Interviewer: The starting design is an antibody Fv against ribose 5-phosphate isomerase from Clostridium.

The target is: MVKVDGMYKNDYVKVLSIICRYYGTNENQFYELLKNKEKKFLLLLILKNNNILDNYELINMLGIGSFKKMKSNIKTAEEKFLINSYFRKEYVELEENIKKQID

The Fv is: VH: EVQLVQSGAEVKKPGASVKVSCKASGYSFDEYYMHWVRQAPGQGLEWIGYILPWLGITTYARKFQGRVTMTADTSTSTVYMELSSLRSEDTAVYYCARSEPFRPYALDYWGQGTLVTVSS VL: DVQVTQSPSSLSASVGDRVTITCRSSQSLYNFLGINLLSWYLHKPGKAPQLLIYEASKRASGVPDRFSGSGSGTDFTLTISSLQPEDFATYYCQQGYDKPYTFGQGTKVEIK

A model of the two together, with the target as the first chain:
């Protein structure tokens, strides 16, 4: 993706901002959102599919503890996307918002 | 023990492409970043980019964007770096180097290097 | 791009000497986690580079205690407390604050 005119080089900040807006939360409330296992799975899947999981600062913030555990959680999120219509609908809505603002 | 073993030296003409391999052993291959760094004769070290094999995520230095492609084959624990449209200034020793996902900025193990010579 | 500059470009020393090499960054290397993203490497001709220090002051696995890193923000130092025969090499600092990661021009440590 080519960055144009005033775009941040730190894409995770932009993605986090979009997610906070979607849930109507601020930065502090965002951490409370991560305590919800379903939201954590959804966030991990969004970060994976937007190629942001190479942001070491963000994965440290998620508090997952190991890369092995993160892989396992993402596998679970992918399975949820396939079988859970509410999870899938929420993911698609968030992803569409991200696409509109990142490009 | 962690080991990174690279393919042998290459001699290329300007305009050609080169594909260098880096075979990893002794660790969980797909969970670590693999970087490529080069050193031209008489020059310092220059970072080219990295790949995270599990996710296929790549990041390239802007200087190489459009000319470099990094790929990984998890079944053989091997990363490849292909550099196209070669010029004489691409003559260098090319190193692969790994880093941990929580510390991608620290390149903890390096391959032996692959000399790529570009001459007409 | 973030630039790092080493000093000196070369030095001559004897076995047992204390050696210091400095690295200066064009901007602060503190990230928002409070970590200084500066690494040091040792490189001998015909060999792979070797990580010595990461995060400004942390020794990599298997690196002898005579190697130490210090500094913060823009100014960093690698110290070898008692130079050994195997320490004659070129040393590089590297910033990991921003991509592309960049290296200093190198400091060649030669036998006196």
């Amino acid at each position: 993706m080519v960055k144009v005119d005033g775009m941040y080089k730190n894409d995770y900040v932009k993605v986090l901002s979009i997610i906070c807006r979607y849930y109507g939360t601020n930065e502090n409330q965002f951490y409370e959102l991560l305590k919800n296992k379903e939201k954590k799975f959804l966030l991990l899947l969004i970060l994976k599919n937007n190629n942001i999981l190479d942001n070491y600062e963000l994965i440290n913030m998620l508090g997952i503890g190991s890369f092995k555990k993160m892989k396992s959680n993402i596998k679970t999120a992918e399975e949820k996307f396939l079988i859970n219509s509410y999870f899938r609908k929420e993911y698609v809505e968030l992803e569409e918002n991200i696409k509109k603002q990142i490009d | 023990e962690v080991q990174l073993v690279q393919s042998g030296a290459e001699v290329k003409k300007p305009g050609a492409s080169v594909k260098v391999s880096c075979k990893a052993s002794g660790y969980s291959f797909d969970e670590y970043y693999m970087h490529w760094v080069r050193q031209a004769p008489g020059q310092g070290l220059e970072w080219i980019g990295y790949i995270l094999p599990w996710l296929g995520i790549t990041t390239y230095a802007r200087k190489f964007q459009g000319r470099v492609t990094m790929t990984a084959d998890t079944s053989t624990s091997t990363v490849y770096m292909e550099l196209s449209s070669l010029r004489s200034e691409d003559t260098a020793v090319y190193y692969c180097a790994r880093s941990e996902p929580f510390r991608p900025y620290a390149l903890d193990y390096w391959g032996q290097g692959t000399l790529v010579t570009v001459s007409s | 791009d973030v630039q790092v500059t080493q000093s000196p470009s070369s030095l001559s020393a004897s076995v047992g000497d204390r050696v210091t090499i400095t690295c200066r960054s064009s901007q602060s290397l503190y990230n928002f986690l409070g970590i200084n993203l500066l690494s040091w490497y040792l490189h001998k001709p015909g060999k792979a580079p070797q990580l010595l220090i990461y995060e400004a002051s942390k020794r990599a696995s298997g690196v002898p205690d005579r190697f130490s890193g210090s500094g913060s923000g823009t100014d960093f130092t690698l110290t070898i407390s008692s130079l050994q025969p195997e320490d004659f090499a070129t040393y590089y600092c590297q910033q990991g604050y921003d991509k592309p990661y960049t290296f200093g021009q190198g400091t060649k440590v030669e036998i006196k």

How does it sit?

Designer: All structures and outcomes here come from computation rather than measurement. Numbering is sequential along each chain; binder residues are labelled heavy or light, and the rest are the target's. Heavy W54 and its neighbors gather around target F67, heavy D30 and E31 form salt bridges with K71, and heavy Y50 hydrogen-bonds to D54. Light CDR1 lies along Y56, E57, N60 and M61.

Interviewer: What happens with heavy L55I and light L33W?

Designer: The heavy leucine rests against K48 and L53, the light one against E57 and N60. This candidate ranks far lower. No reliable pose emerges, so contacts cannot explain the loss or assign it to either mutation.

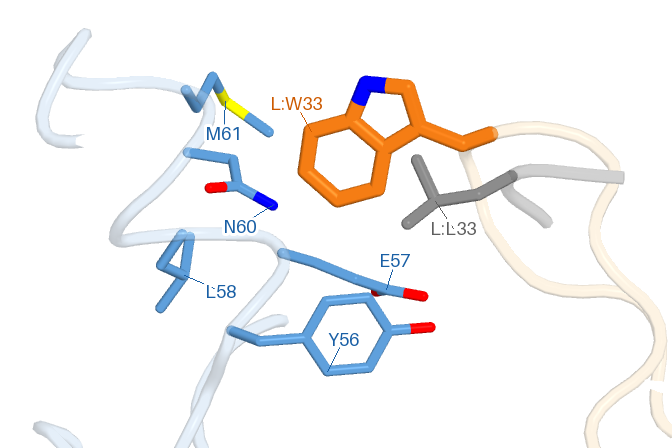
Light L33W beside target Y56, E57, N60 and M61, with the old side chain gray, the new one orange and target residues blue. Only one of the repeated predictions is pictured each time, with dashes for its possible hydrogen bonds; the discussion ignores those that don't recur across predictions.

Interviewer: And light N31S?

Designer: The asparagine hydrogen-bonds to Y56. The ranking hardly moves, so the start remains the working design. Serine only grazes Y56 and E57, but light L33 gains contact with Y56, perhaps compensating.

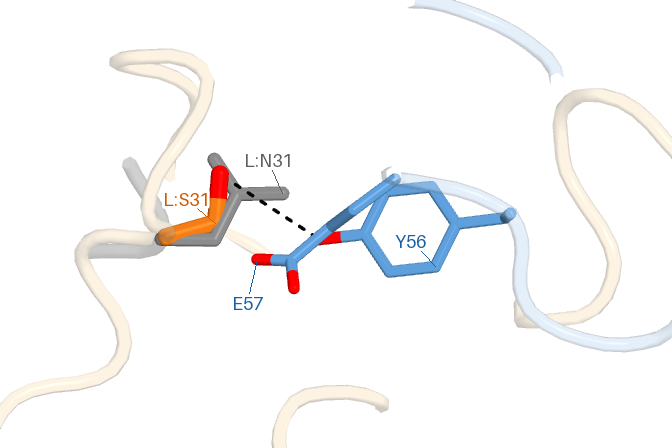
Light N31S with target Y56 and E57.

Interviewer: What about heavy E31M with heavy F102N?

Designer: The glutamate touches F67 and pairs with K71; the phenylalanine covers I59, N60, S66 and F67. This is a much poorer predicted binder, with no dependable pose. Losing a charge pair and an aromatic surface together may be too costly.

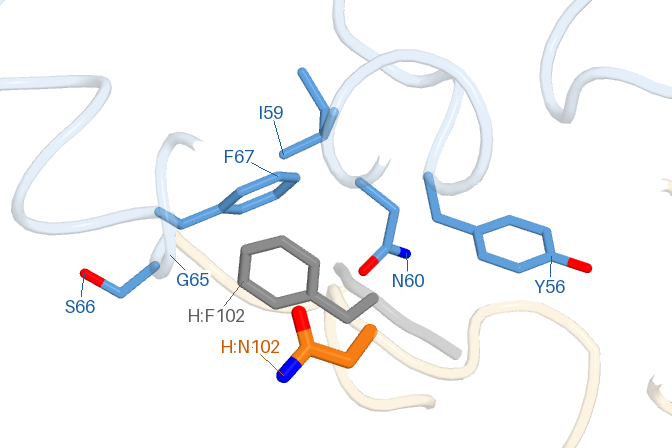
Heavy F102N with target I59, N60, S66 and F67.

Interviewer: How do heavy T59R and light L37V fare?

Designer: The threonine only brushes D54, and the leucine Y56. The candidate ranks higher and becomes the working design. Arginine forms a salt bridge with D54 and hydrogen-bonds to the N51 backbone. Valine remains marginal, while light L33 gains Y56. A long, positive side chain reaching an acidic loop residue plausibly helps, though the mutations come together.

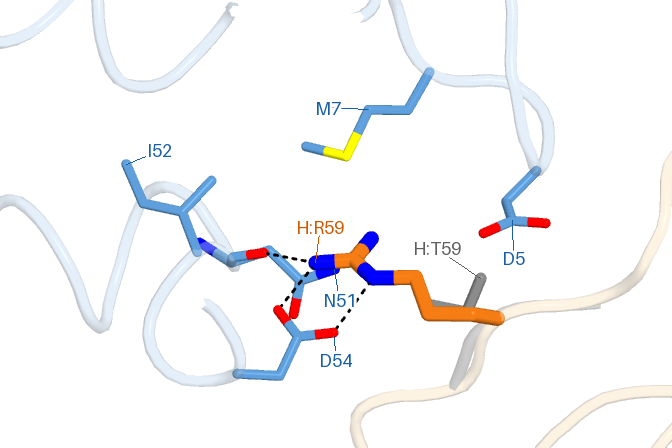
Heavy T59R with target N51 and D54.

Interviewer: And light L33T with light K99R?

Designer: The leucine now meets Y56, E57 and N60; the lysine has no lasting contact. The predicted effect is neutral, and neither is kept. Threonine retains only E57, while arginine pairs with D54 and light N31 hydrogen-bonds to E57. Polar gains may offset lost packing.

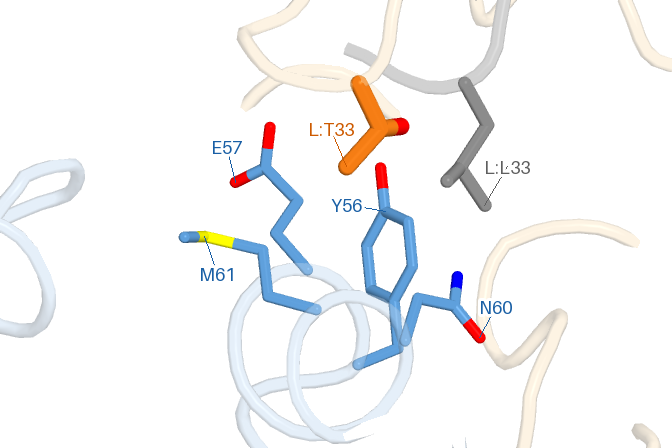
Light L33T with target Y56, E57 and N60.

Interviewer: What do heavy D30E and heavy P101Y do?

Designer: The aspartate pairs with K71, and the proline lies against F67. The result is a better predicted binder, so both carry forward. Glutamate keeps the salt bridge. Tyrosine contacts I59, F67 and M70 and hydrogen-bonds to the L53 backbone. Heavy W54 gains L53, although heavy E31 loses its salt bridge and heavy F102 leaves F67. A ring with a polar tip seems suited to this hydrophobic patch, but its contribution is not isolated.

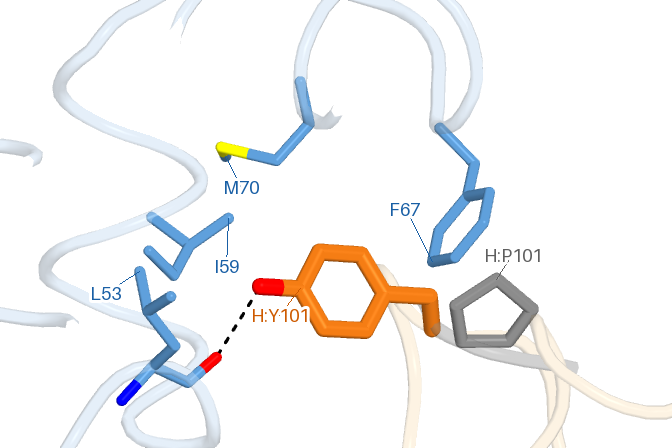
Heavy P101Y with target L53, I59, F67 and M70.

Interviewer: How about heavy E31L and light P100M?

Designer: The glutamate still touches F67; the proline has no consistent target contact. The predicted effect is negative, so both are dropped. Leucine keeps F67 and methionine finds no partner. Among scattered gains and losses, heavy F102 loses a backbone hydrogen bond to N60, but the contacts give no clear cause.

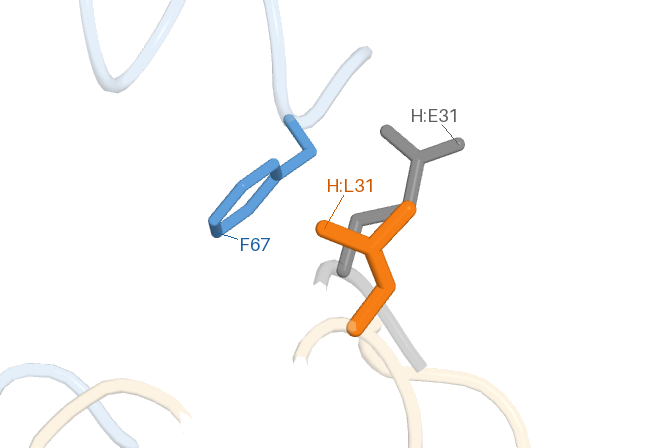
Heavy E31L with target F67.

Interviewer: And light L33F?

Designer: The leucine spans Y56, E57 and N60. This candidate ranks about level with the working design, which stays. The pose shifts, and the ring meets E57, N60 and M61, apparently trading one contact for another.

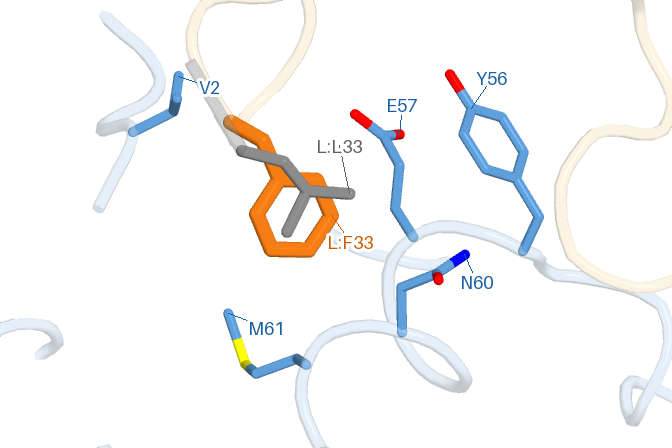
Light L33F with target Y56, E57, N60 and M61.

Interviewer: What about heavy Y33F with heavy R59T?

Designer: The tyrosine leans on D54, while the arginine bonds to D54 and the N51 backbone. Predicted binding is essentially unchanged, and neither is adopted. Phenylalanine still meets D54, and threonine now hydrogen-bonds to it, possibly standing in for the salt bridge.

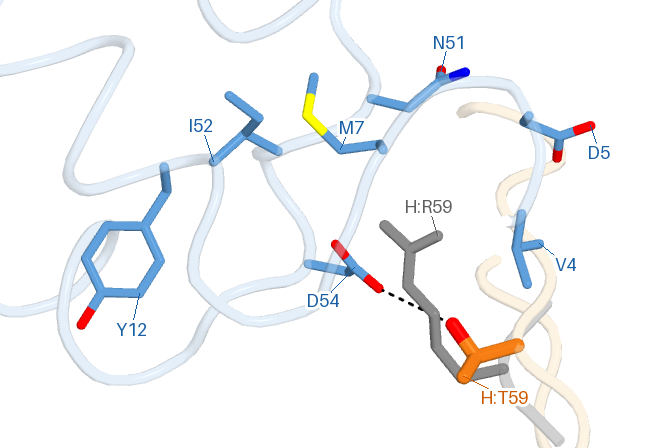
Heavy R59T with target N51 and D54.

Interviewer: And heavy E31M with heavy L55Y?

Designer: The old residues touch F67 and L53 respectively. The ranking holds steady, as does the working design. Methionine keeps F67, and tyrosine reaches both K48 and L53. Heavy 31 therefore seems not to need its charge in this setting.

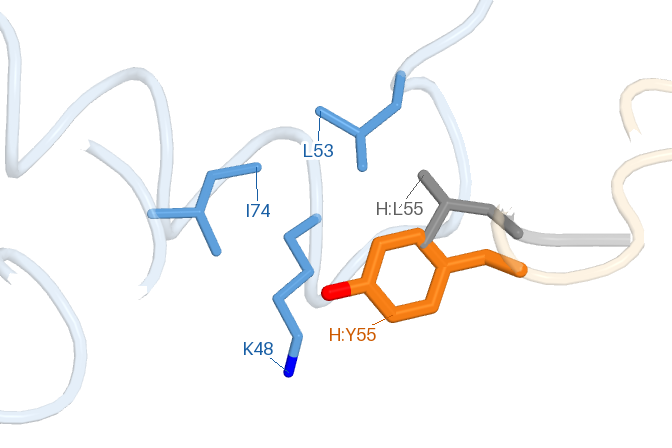
Heavy L55Y with target K48, L53 and I74.

Interviewer: What comes of heavy W54F with heavy R59T?

Designer: The tryptophan spreads across L53, F67, M70, K71 and I74, and the arginine holds N51 and D54. This candidate ranks lower and is set aside. Phenylalanine loses L53 and I74, threonine scarcely reaches Y8 and D54, and heavy F102 lets go of N60. Light K99 gains a salt bridge with D54, but shrinking both side chains may cost more than that recovers.

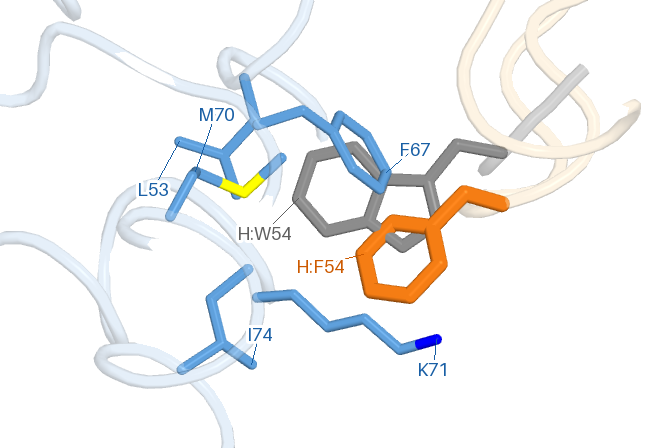
Heavy W54F with target L53, F67, M70, K71 and I74.

Interviewer: And heavy W54F alone?

Designer: It replaces the same broad contact around F67. The predicted effect is negligible, and tryptophan stays. The smaller ring retains F67, K71 and I74, which appears sufficient. Since heavy R59T is also tolerated in another pairing, the previous loss probably reflects the combination.

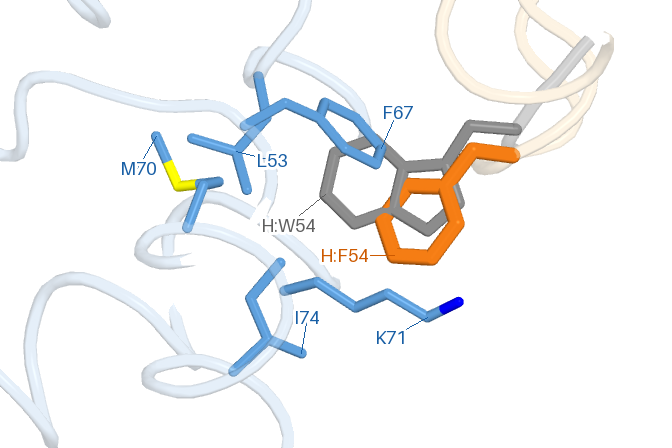
Heavy W54F beside target L53, F67, M70, K71 and I74.

Interviewer: What does light D98P do?

Designer: The aspartate forms a salt bridge with K9. The candidate ranks about the same and is not kept. Proline has no stable target contact, while light F32 and light Y97 gain E57. The bridge may be dispensable, or those gains may cover it.

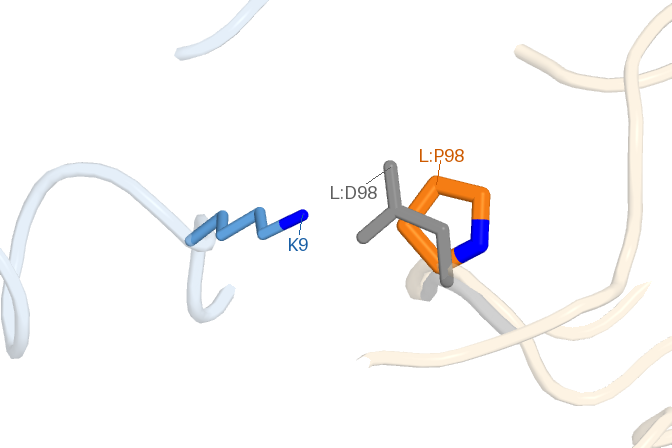
Light D98P with target K9.

Interviewer: How about heavy Y33H and heavy F102Q?

Designer: The tyrosine touches D54. The phenylalanine lies over I59, N60, G65 and S66, its backbone hydrogen-bonded to N60. This is neither a better nor a poorer predicted binder, so the working design stands. Histidine just skims D54, and glutamine Y56, N60 and G65. Although heavy L55 gains K48, the contacts do not explain this tolerance.

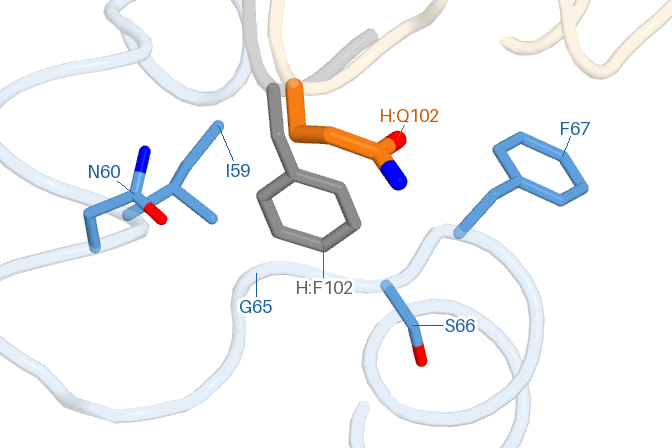
Heavy F102Q with target I59, N60, G65 and S66.

Interviewer: And light N31S on the current working design?

Designer: Here the asparagine hydrogen-bonds to Y56 and touches E57. The predicted effect is positive, and the mutation is kept. Serine gives up the hydrogen bond but nestles against both residues. Light F32 gains packing against E57, heavy Y50 against D54 and heavy L55 against K48, while heavy W54 loses L53. A smaller residue may let the loop settle closer. The same mutation is neutral on the starting design, so its value depends on context.

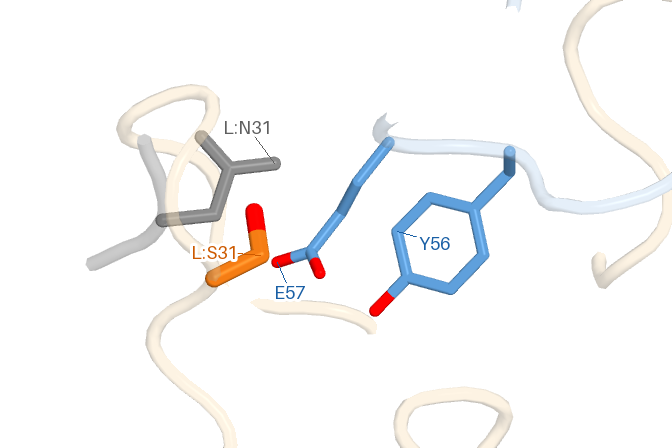
Light N31S beside target Y56 and E57.

Interviewer: What about heavy Y50A with light G96N?

Designer: The tyrosine lies against D54 and hydrogen-bonds to it; the glycine hardly reaches Y56. The candidate ranks lower and is dropped. Alanine loses D54, and asparagine remains marginal. Light K99 pairs with D54, and heavy F102 trades packing against N60 for F67. The missing tyrosine is a plausible cause, but replacing glycine could also strain its loop.

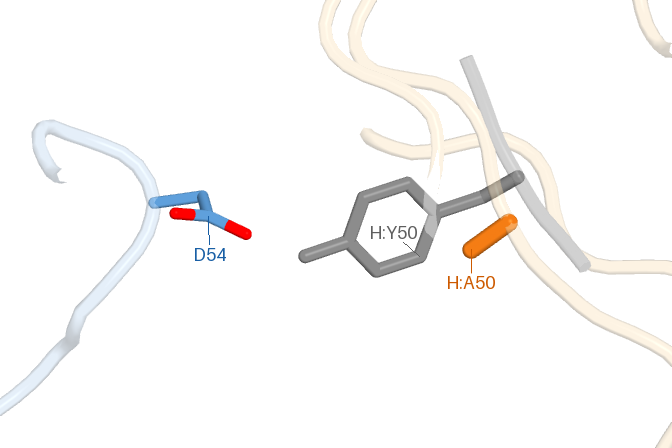
Heavy Y50A with target D54.

Interviewer: Which design ranks highest overall?

Designer: The one carrying heavy D30E, T59R and P101Y with light N31S and L37V. It ranks far above the start, and its interface is confidently predicted.

Its sequence is: VH: EVQLVQSGAEVKKPGASVKVSCKASGYSFEEYYMHWVRQAPGQGLEWIGYILPWLGITRYARKFQGRVTMTADTSTSTVYMELSSLRSEDTAVYYCARSEYFRPYALDYWGQGTLVTVSS VL: DVQVTQSPSSLSASVGDRVTITCRSSQSLYSFLGINVLSWYLHKPGKAPQLLIYEASKRASGVPDRFSGSGSGTDFTLTISSLQPEDFATYYCQQGYDKPYTFGQGTKVEIK

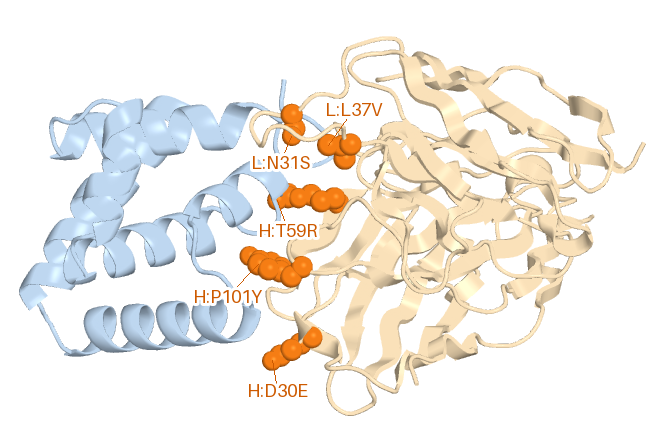
The whole complex, with the target pale blue, the binder pale orange and side chains that differ from the start as orange spheres.

Interviewer: So what does this target want from a binder?

Designer: The predictions favor aromatic rings on the hydrophobic patch around target F67 and M70: tyrosine at heavy 101, which also bonds to the L53 backbone, and tryptophan or phenylalanine at heavy 54. An acidic residue at heavy 30 complements K71. Around D54, they favor hydrogen-bond donors, namely tyrosine at heavy 50 and arginine at heavy 59. Beside Y56 and E57, a small serine at light 31 is preferred once the other mutations are present, while light 33 accepts leucine, phenylalanine or, in one pairing, threonine.

The cautions all come from paired mutations. The predictions disfavor shrinking heavy 54 and 59 together, removing the heavy Y50 ring while replacing light G96, and combining heavy E31L with light P100M. The largest predicted losses, both on the starting design, come from heavy L55I with light L33W and from heavy E31M with heavy F102N.